The target was a cardiolipin synthase N-terminal domain-containing protein from the Terrabacteria group. The site considered here comprised two largely hydrophobic helical segments and the more polar loop between them.

Target sequence: MAKTRWSELSDREKTAVLTVGSVQISLLLTALADIYRRPAGEIRGNKWAWVAVSFVNFIGPISYFTFGRKR

The binder was an antibody Fv, with residues numbered sequentially along each of its heavy and light chains rather than by an antibody convention.

Starting sequence: VH: EVQLVESGGNLVQPGGSLRLSCEVSGFPISKFFMSWVRQAPGQGLEWLSIIVKKGFAFYAESVKDRFTISRPDSKNTLYLQMNSLRAEDTGTYFCARLNLKYQGAMDVWGQGTTVTVSS VL: DIQMTQSPSSLSASVGDRVTITCQASQDIGDYLNWYQQKPGKAPKLLIYGASNLHTGVSSKFSGSGSGTHFTLTISSLQPEDIATYYCQQNGDLPISFGGGTKVEIK

The predicted pose of the binder on its target:
Amino acid sequence: MAKTRWSELSDREKTAVLTVGSVQISLLLTALADIYRRPAGEIRGNKWAWVAVSFVNFIGPISYFTFGRKR
Amino acid sequence: EVQLVESGGNLVQPGGSLRLSCEVSGFPISKFFMSWVRQAPGQGLEWLSIIVKKGFAFYAESVKDRFTISRPDSKNTLYLQMNSLRAEDTGTYFCARLNLKYQGAMDVWGQGTTVTVSS
Amino acid sequence: DIQMTQSPSSLSASVGDRVTITCQASQDIGDYLNWYQQKPGKAPKLLIYGASNLHTGVSSKFSGSGSGTHFTLTISSLQPEDIATYYCQQNGDLPISFGGGTKVEIK
Repeated sequence: MAKTRWSELSDREKTAVLTVGSVQISLLLTALADIYRRPAGEIRGNKWAWVAVSFVNFIGPISYFTFGRKR
Repeated sequence: EVQLVESGGNLVQPGGSLRLSCEVSGFPISKFFMSWVRQAPGQGLEWLSIIVKKGFAFYAESVKDRFTISRPDSKNTLYLQMNSLRAEDTGTYFCARLNLKYQGAMDVWGQGTTVTVSS
Repeated sequence: DIQMTQSPSSLSASVGDRVTITCQASQDIGDYLNWYQQKPGKAPKLLIYGASNLHTGVSSKFSGSGSGTHFTLTISSLQPEDIATYYCQQNGDLPISFGGGTKVEIK
């Protein structure tokens, strides 16, 4: 069930939206920073493809940290 | 079919500003990483900037804080805003497309636009 | 930052000669090394990506090899249309950097 306006949300609903959004942004920035700083030889597969993938919700960054780094 | 056309190069005084445009056809600019590269007269290629997503761009140290790369959502156009221009910024400016299919190599280039910074 | 040292800076060879251009990276860049051709007054053109992969539509007279820090571009039989400046470029780390270029001419 979708809410149409911010003002119609309860305080708990507002807190949940902001919390989920903050986590998603933090994962994105953390993944991008790690890709930026990590040598290409320590990344599994195409480094530039992982940059693109990191912008896919939570799944992108989580996939990078799970599958994209070597040891 | 796939084409990049730069424009906006001009003669400008030191300390001046200039905005370069790169008009893109044959592909949606939003699905690729885009870059600016320059070449001083008689010199080699120098990478300047890359934009990977709206609000996510990286710069060479020589132009950081002076140049801004952007690509507005509503246009198929790449921009380079150049401020506080110096004589060493003189050269031909190319836009280039990075293609993930080719490991991020620059597979398509424009023909360039010439910027001259002189008193 | 990764320095790309390209050699020779210029060369002159006869039609039909095998030409080799080398490129050295100051740090290990894996296979994140690309080669571009730039004819006078023209934009660069991608020849080789990922050290050894021939880009679509590029003549098979061009070949690339190497990994880590040492890379080569080979032109198997030099022809007049190959007169150009050749650049190596690493994209394994930011900032992206180019070699100084190799100007190839016909004797």

All structures and changes in binding were computed, and none was measured in the laboratory. Each variant carried one mutation in a complementarity-determining region (CDR) and was compared with the template, the best design up to that point.

Predicted binding after heavy p.Phe56Leu was worse than that of the template. The mutation replaced an aromatic ring in CDR-H2 with a smaller, branched side chain. Neither the starting design nor the variant could be placed reliably on the target, so no contact accounted for the loss.

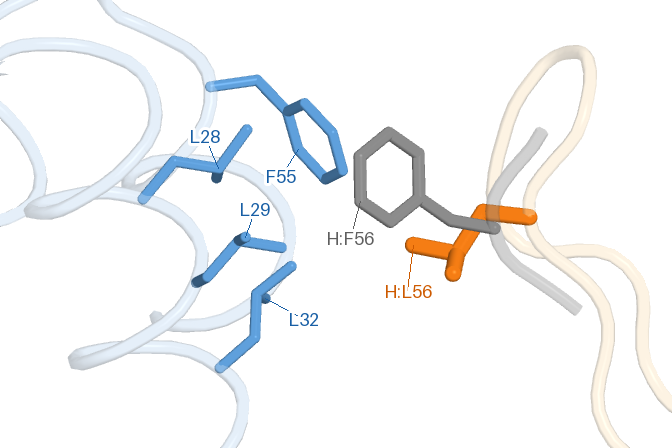
Heavy p.Phe56Leu is shown with the old side chain in gray, the new one in orange, and target Leu28, Leu29, Leu32 and Phe55 in blue. In every panel, a dashed line is a polar contact in that particular model; a bond that most other predictions lack is treated as absent in the text.

Under heavy p.Phe56Val, the modelled affinity moved downward. The binding geometry again remained uncertain. With two smaller aliphatic residues now disfavored, the position seemed to need the size or flat surface of a ring, and phenylalanine was retained.

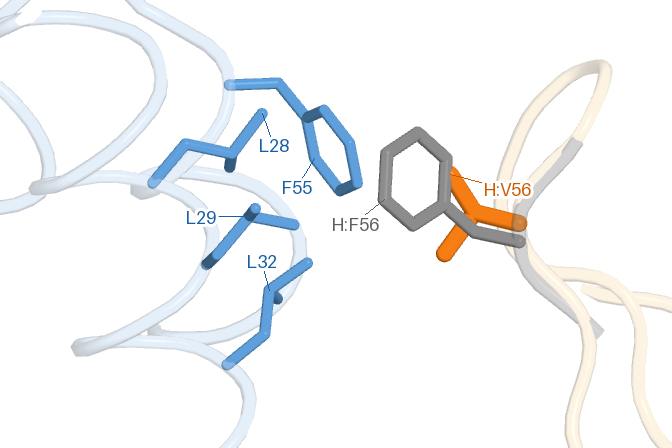
Heavy p.Phe56Val is shown beside target Leu28, Leu29, Leu32 and Phe55.

Light p.Asp93Val left the predicted affinity about as it was. It exchanged a negative charge in CDR-L3 for a hydrophobic group, but without a dependable model of either complex, no interaction could be assigned to either residue. The template was unchanged.

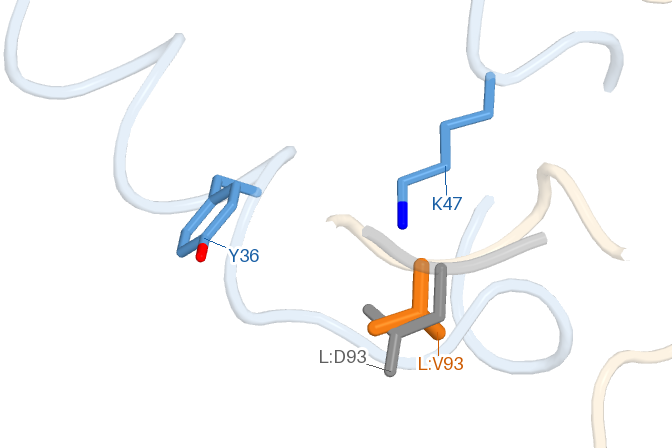
Light p.Asp93Val is shown with target Tyr36 and Lys47.

When heavy p.Phe33Met was introduced, the computed verdict for binding was impairment. A flexible thioether took the place of a rigid ring in CDR-H1. The placement of the antibody was still unresolved, leaving the cause unknown, and the mutation was dropped.

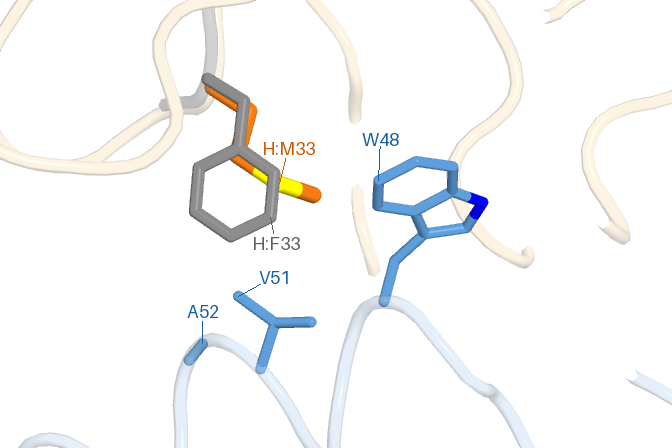
Heavy p.Phe33Met is shown with target Trp48, Val51 and Ala52.

Binding after heavy p.Gly104Ser was predicted to be on par with that of the template. Adding a small polar side chain to CDR-H3 did not yield a well-defined complex, and the starting design remained the template.

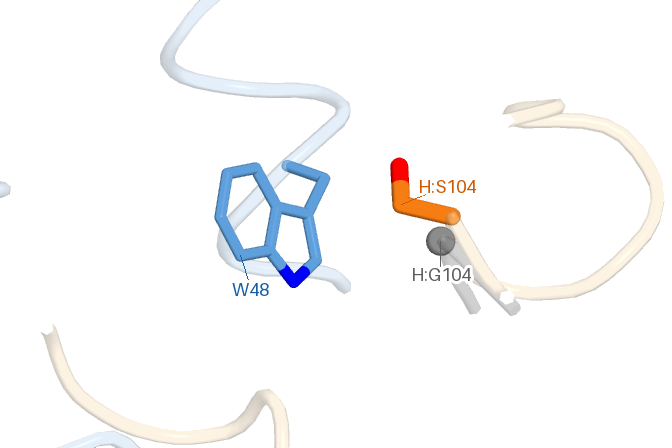
Heavy p.Gly104Ser is shown next to target Trp48.

Under light p.Tyr32Asn, the expected affinity moved upward. The antibody now adopted a credible position on the target, in which the new CDR-L1 asparagine formed a hydrogen bond to target Asn46. A short amide, able both to donate and to accept hydrogen bonds, plausibly suited this polar loop better than a bulky phenol, although the tyrosine's own contacts were unknown. This variant became the template.

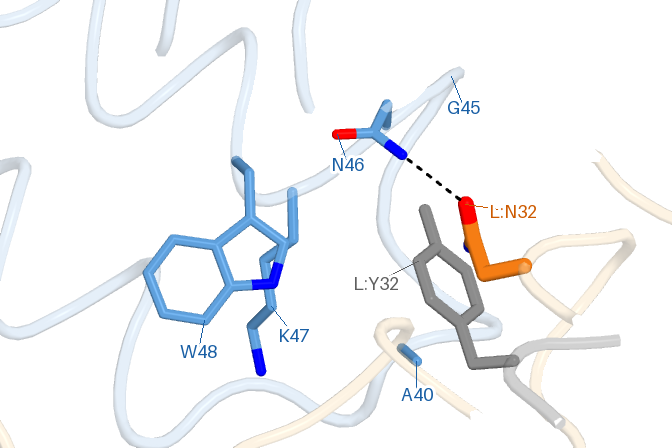
Light p.Tyr32Asn is shown with target Ala40, Gly45, Asn46, Lys47 and Trp48.

Light p.Asp93Ser weakened the predicted affinity. In the template, the aspartate rested against target Ala40 and formed a salt bridge with target Lys47; with uncharged serine, the complex was no longer well defined. Loss of the charge pair was a likely cause, and the earlier valine may have cost nothing because that template had no settled interface to disrupt. Aspartate was kept.

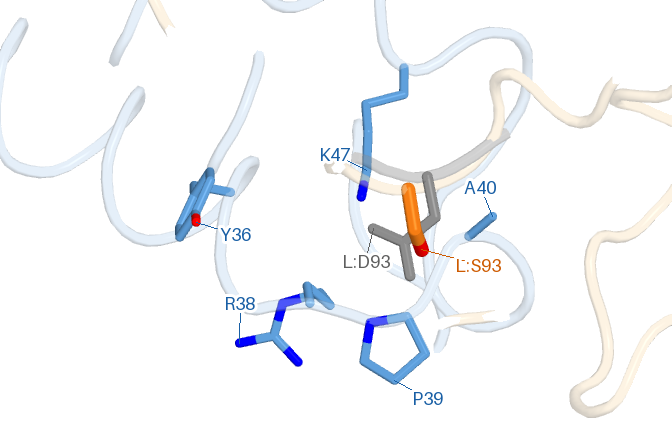
Light p.Asp93Ser is shown with target Tyr36, Arg38, Pro39, Ala40 and Lys47.

With heavy p.Phe58Val introduced, the prediction for binding was essentially no change. The CDR-H2 phenylalanine had lain against target Tyr36 and Trp48, whereas the shorter valine made no persistent contact. Those aromatic contacts therefore appeared dispensable in this template, but the mutation offered no advantage and was not adopted.

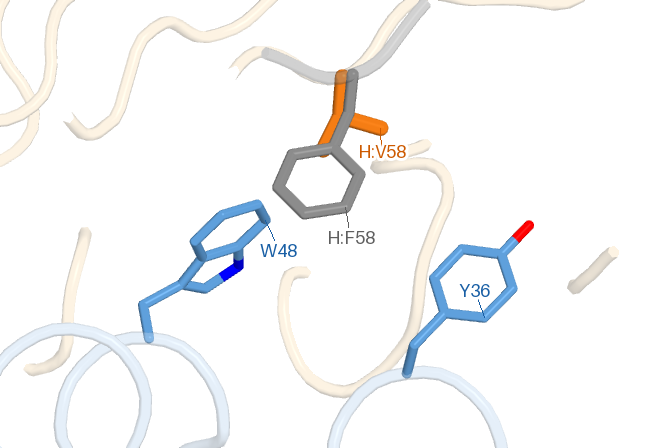
Heavy p.Phe58Val is shown beside target Tyr36 and Trp48.

Modelled binding after heavy p.Phe33Leu was comparable to that of the template. Phenylalanine had touched target Trp48, Val51 and Ala52, of which leucine kept only Trp48. Contacts were also lost between heavy Phe56 and target Leu29, heavy Phe58 and target Tyr36, and heavy Leu100 and target Trp48. Light Asp93, however, gained packing against target Lys47 and a backbone hydrogen bond to target Trp48, which may have compensated. The template stayed the same.

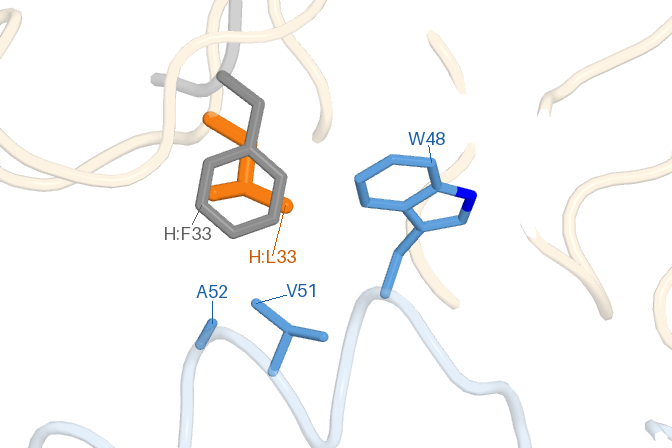
Heavy p.Phe33Leu is shown with target Trp48, Val51 and Ala52.

Under light p.Asp93Pro, the computed affinity fell sharply. The arrangement that had brought the aspartate to target Ala40 and Lys47 gave way to an uncertain one. Like serine, proline removed the charge, but it also lacks a backbone amide hydrogen and restricts loop geometry, which could explain the larger penalty. The variant was discarded.

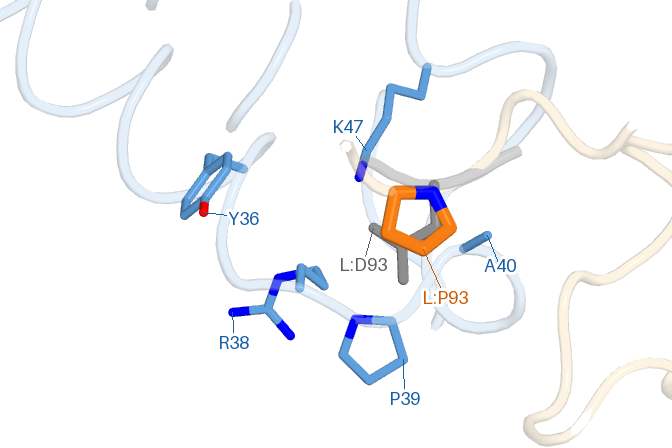
Light p.Asp93Pro is shown with target Tyr36, Arg38, Pro39, Ala40 and Lys47.

Heavy p.Gly104Ala improved the predicted affinity. Glycine had made no lasting contact, while alanine sat against target Trp48. Heavy Leu100 lost its contact with that tryptophan, and heavy Gln103 lost a backbone hydrogen bond to target Asn46. A nonpolar methyl group on the indole apparently outweighed these losses. Serine had brought no such benefit, perhaps because of its polarity or because it was tested on the starting design. The alanine was carried forward.

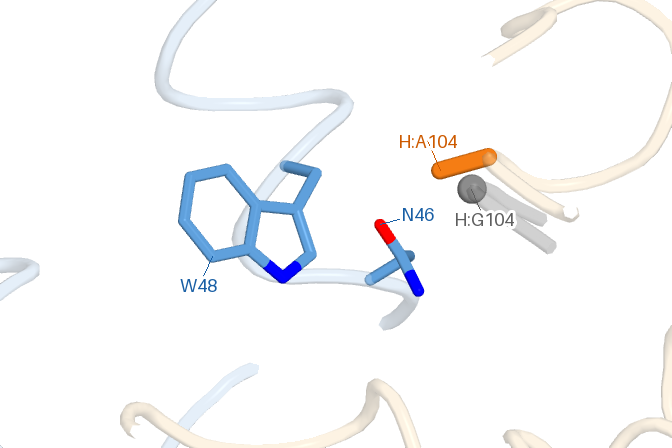
Heavy p.Gly104Ala is shown beside target Asn46 and Trp48.

When light p.Pro95Leu was introduced, the modelled verdict for binding was a large improvement. The CDR-L3 proline had not consistently reached the target, and leucine only grazed target Tyr36, so direct contact explained little. Neighboring light Leu94, however, gained contacts with target Ile35 and Val51, and heavy Gln103 came against target Asn46. Meanwhile, light Asp93 parted from target Ala40, and light Ile96 from target Trp48. Removing the proline may have freed the loop to seat light Leu94 more fully on the hydrophobic helices. This variant became the template.

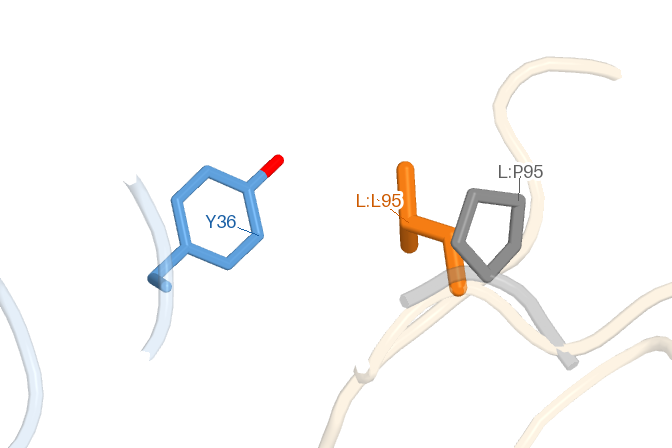
Light p.Pro95Leu is shown next to target Tyr36.

Predicted binding after light p.Leu94Trp was poorer than that of the template. Leucine had engaged target Ile35, Tyr36, Lys47, Trp48 and Val51, whereas tryptophan retained only Tyr36 and Trp48. The broad, rigid indole probably could not fit where the branched aliphatic chain had nestled, and leucine was retained.

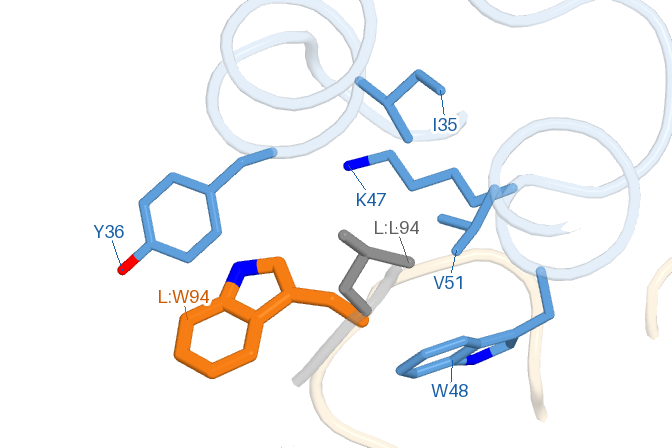
Light p.Leu94Trp is shown with target Ile35, Tyr36, Lys47, Trp48 and Val51.

Under heavy p.Lys53Leu, the expected affinity hardly moved. Both residues lay against target Phe55, suggesting that this CDR-H2 position contributed through its hydrocarbon portion more than its charge. New contacts of heavy Lys54 with target Phe55, and of heavy Leu100 and light Ile96 with target Trp48, brought no evident gain. The mutation was not kept.

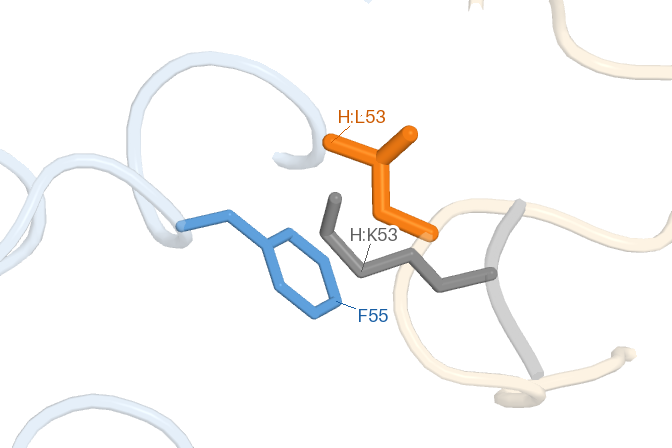
Heavy p.Lys53Leu is shown beside target Phe55.

Heavy p.Phe58Leu left the computed affinity much as it was. Leucine preserved the ring's contacts with target Tyr36 and Trp48, although heavy Phe33 no longer reached target Val51. Together with the valine variant, this pointed to a tolerant position, and the template was not replaced.

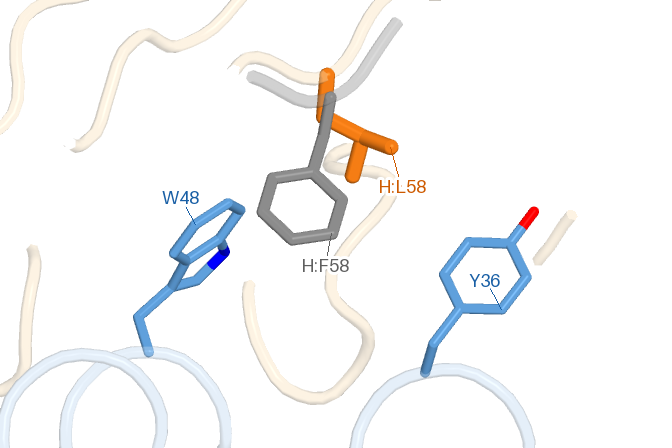
Heavy p.Phe58Leu is shown with target Tyr36 and Trp48.

The best design overall carried light p.Tyr32Asn + light p.Pro95Leu + heavy p.Gly104Ala. It was predicted to bind far better than the starting design, and its interface was modelled with confidence.

Final sequence: VH: EVQLVESGGNLVQPGGSLRLSCEVSGFPISKFFMSWVRQAPGQGLEWLSIIVKKGFAFYAESVKDRFTISRPDSKNTLYLQMNSLRAEDTGTYFCARLNLKYQAAMDVWGQGTTVTVSS VL: DIQMTQSPSSLSASVGDRVTITCQASQDIGDNLNWYQQKPGKAPKLLIYGASNLHTGVSSKFSGSGSGTHFTLTISSLQPEDIATYYCQQNGDLLISFGGGTKVEIK

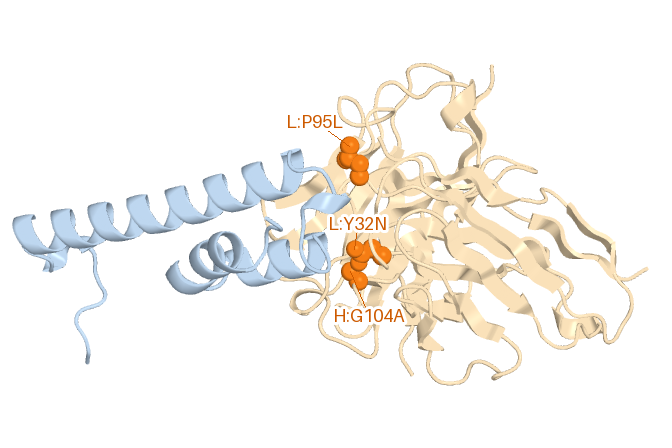
The whole final complex is shown with the target in pale blue, the binder in pale orange, and the side chains that differ from the start as orange spheres.

Taken together, the predictions favored hydrophobic packing on the target's helices, centered on Trp48. Heavy Phe33, Ile50, Val52, Phe58 and Ala104 and light Leu94 all met that tryptophan. Light Leu94 spanned both helices, and the design fared better with leucine than with proline beside it at light position 95. A small nonpolar side chain was preferred at heavy position 104, and an aromatic ring at heavy position 56, which covered target Leu28, Leu32 and Phe55. Heavy positions 33, 53 and 58 each tolerated leucine.

At the target's loop, the predictions favored polar partners. Light Asn32 supplied a short amide that hydrogen-bonded to target Asn46 and the backbone of target Gly45, and light Asp93 supplied a negative charge for the adjacent target Lys47. Backbone hydrogen bonds from light Asp28 to target Gly41 and from light Asn91 to target Asn46 accompanied them. The substitutions that the predictions argued against were smaller aliphatic residues at heavy position 56, methionine at heavy position 33, bulky tryptophan at light position 94, and serine or especially proline at light position 93.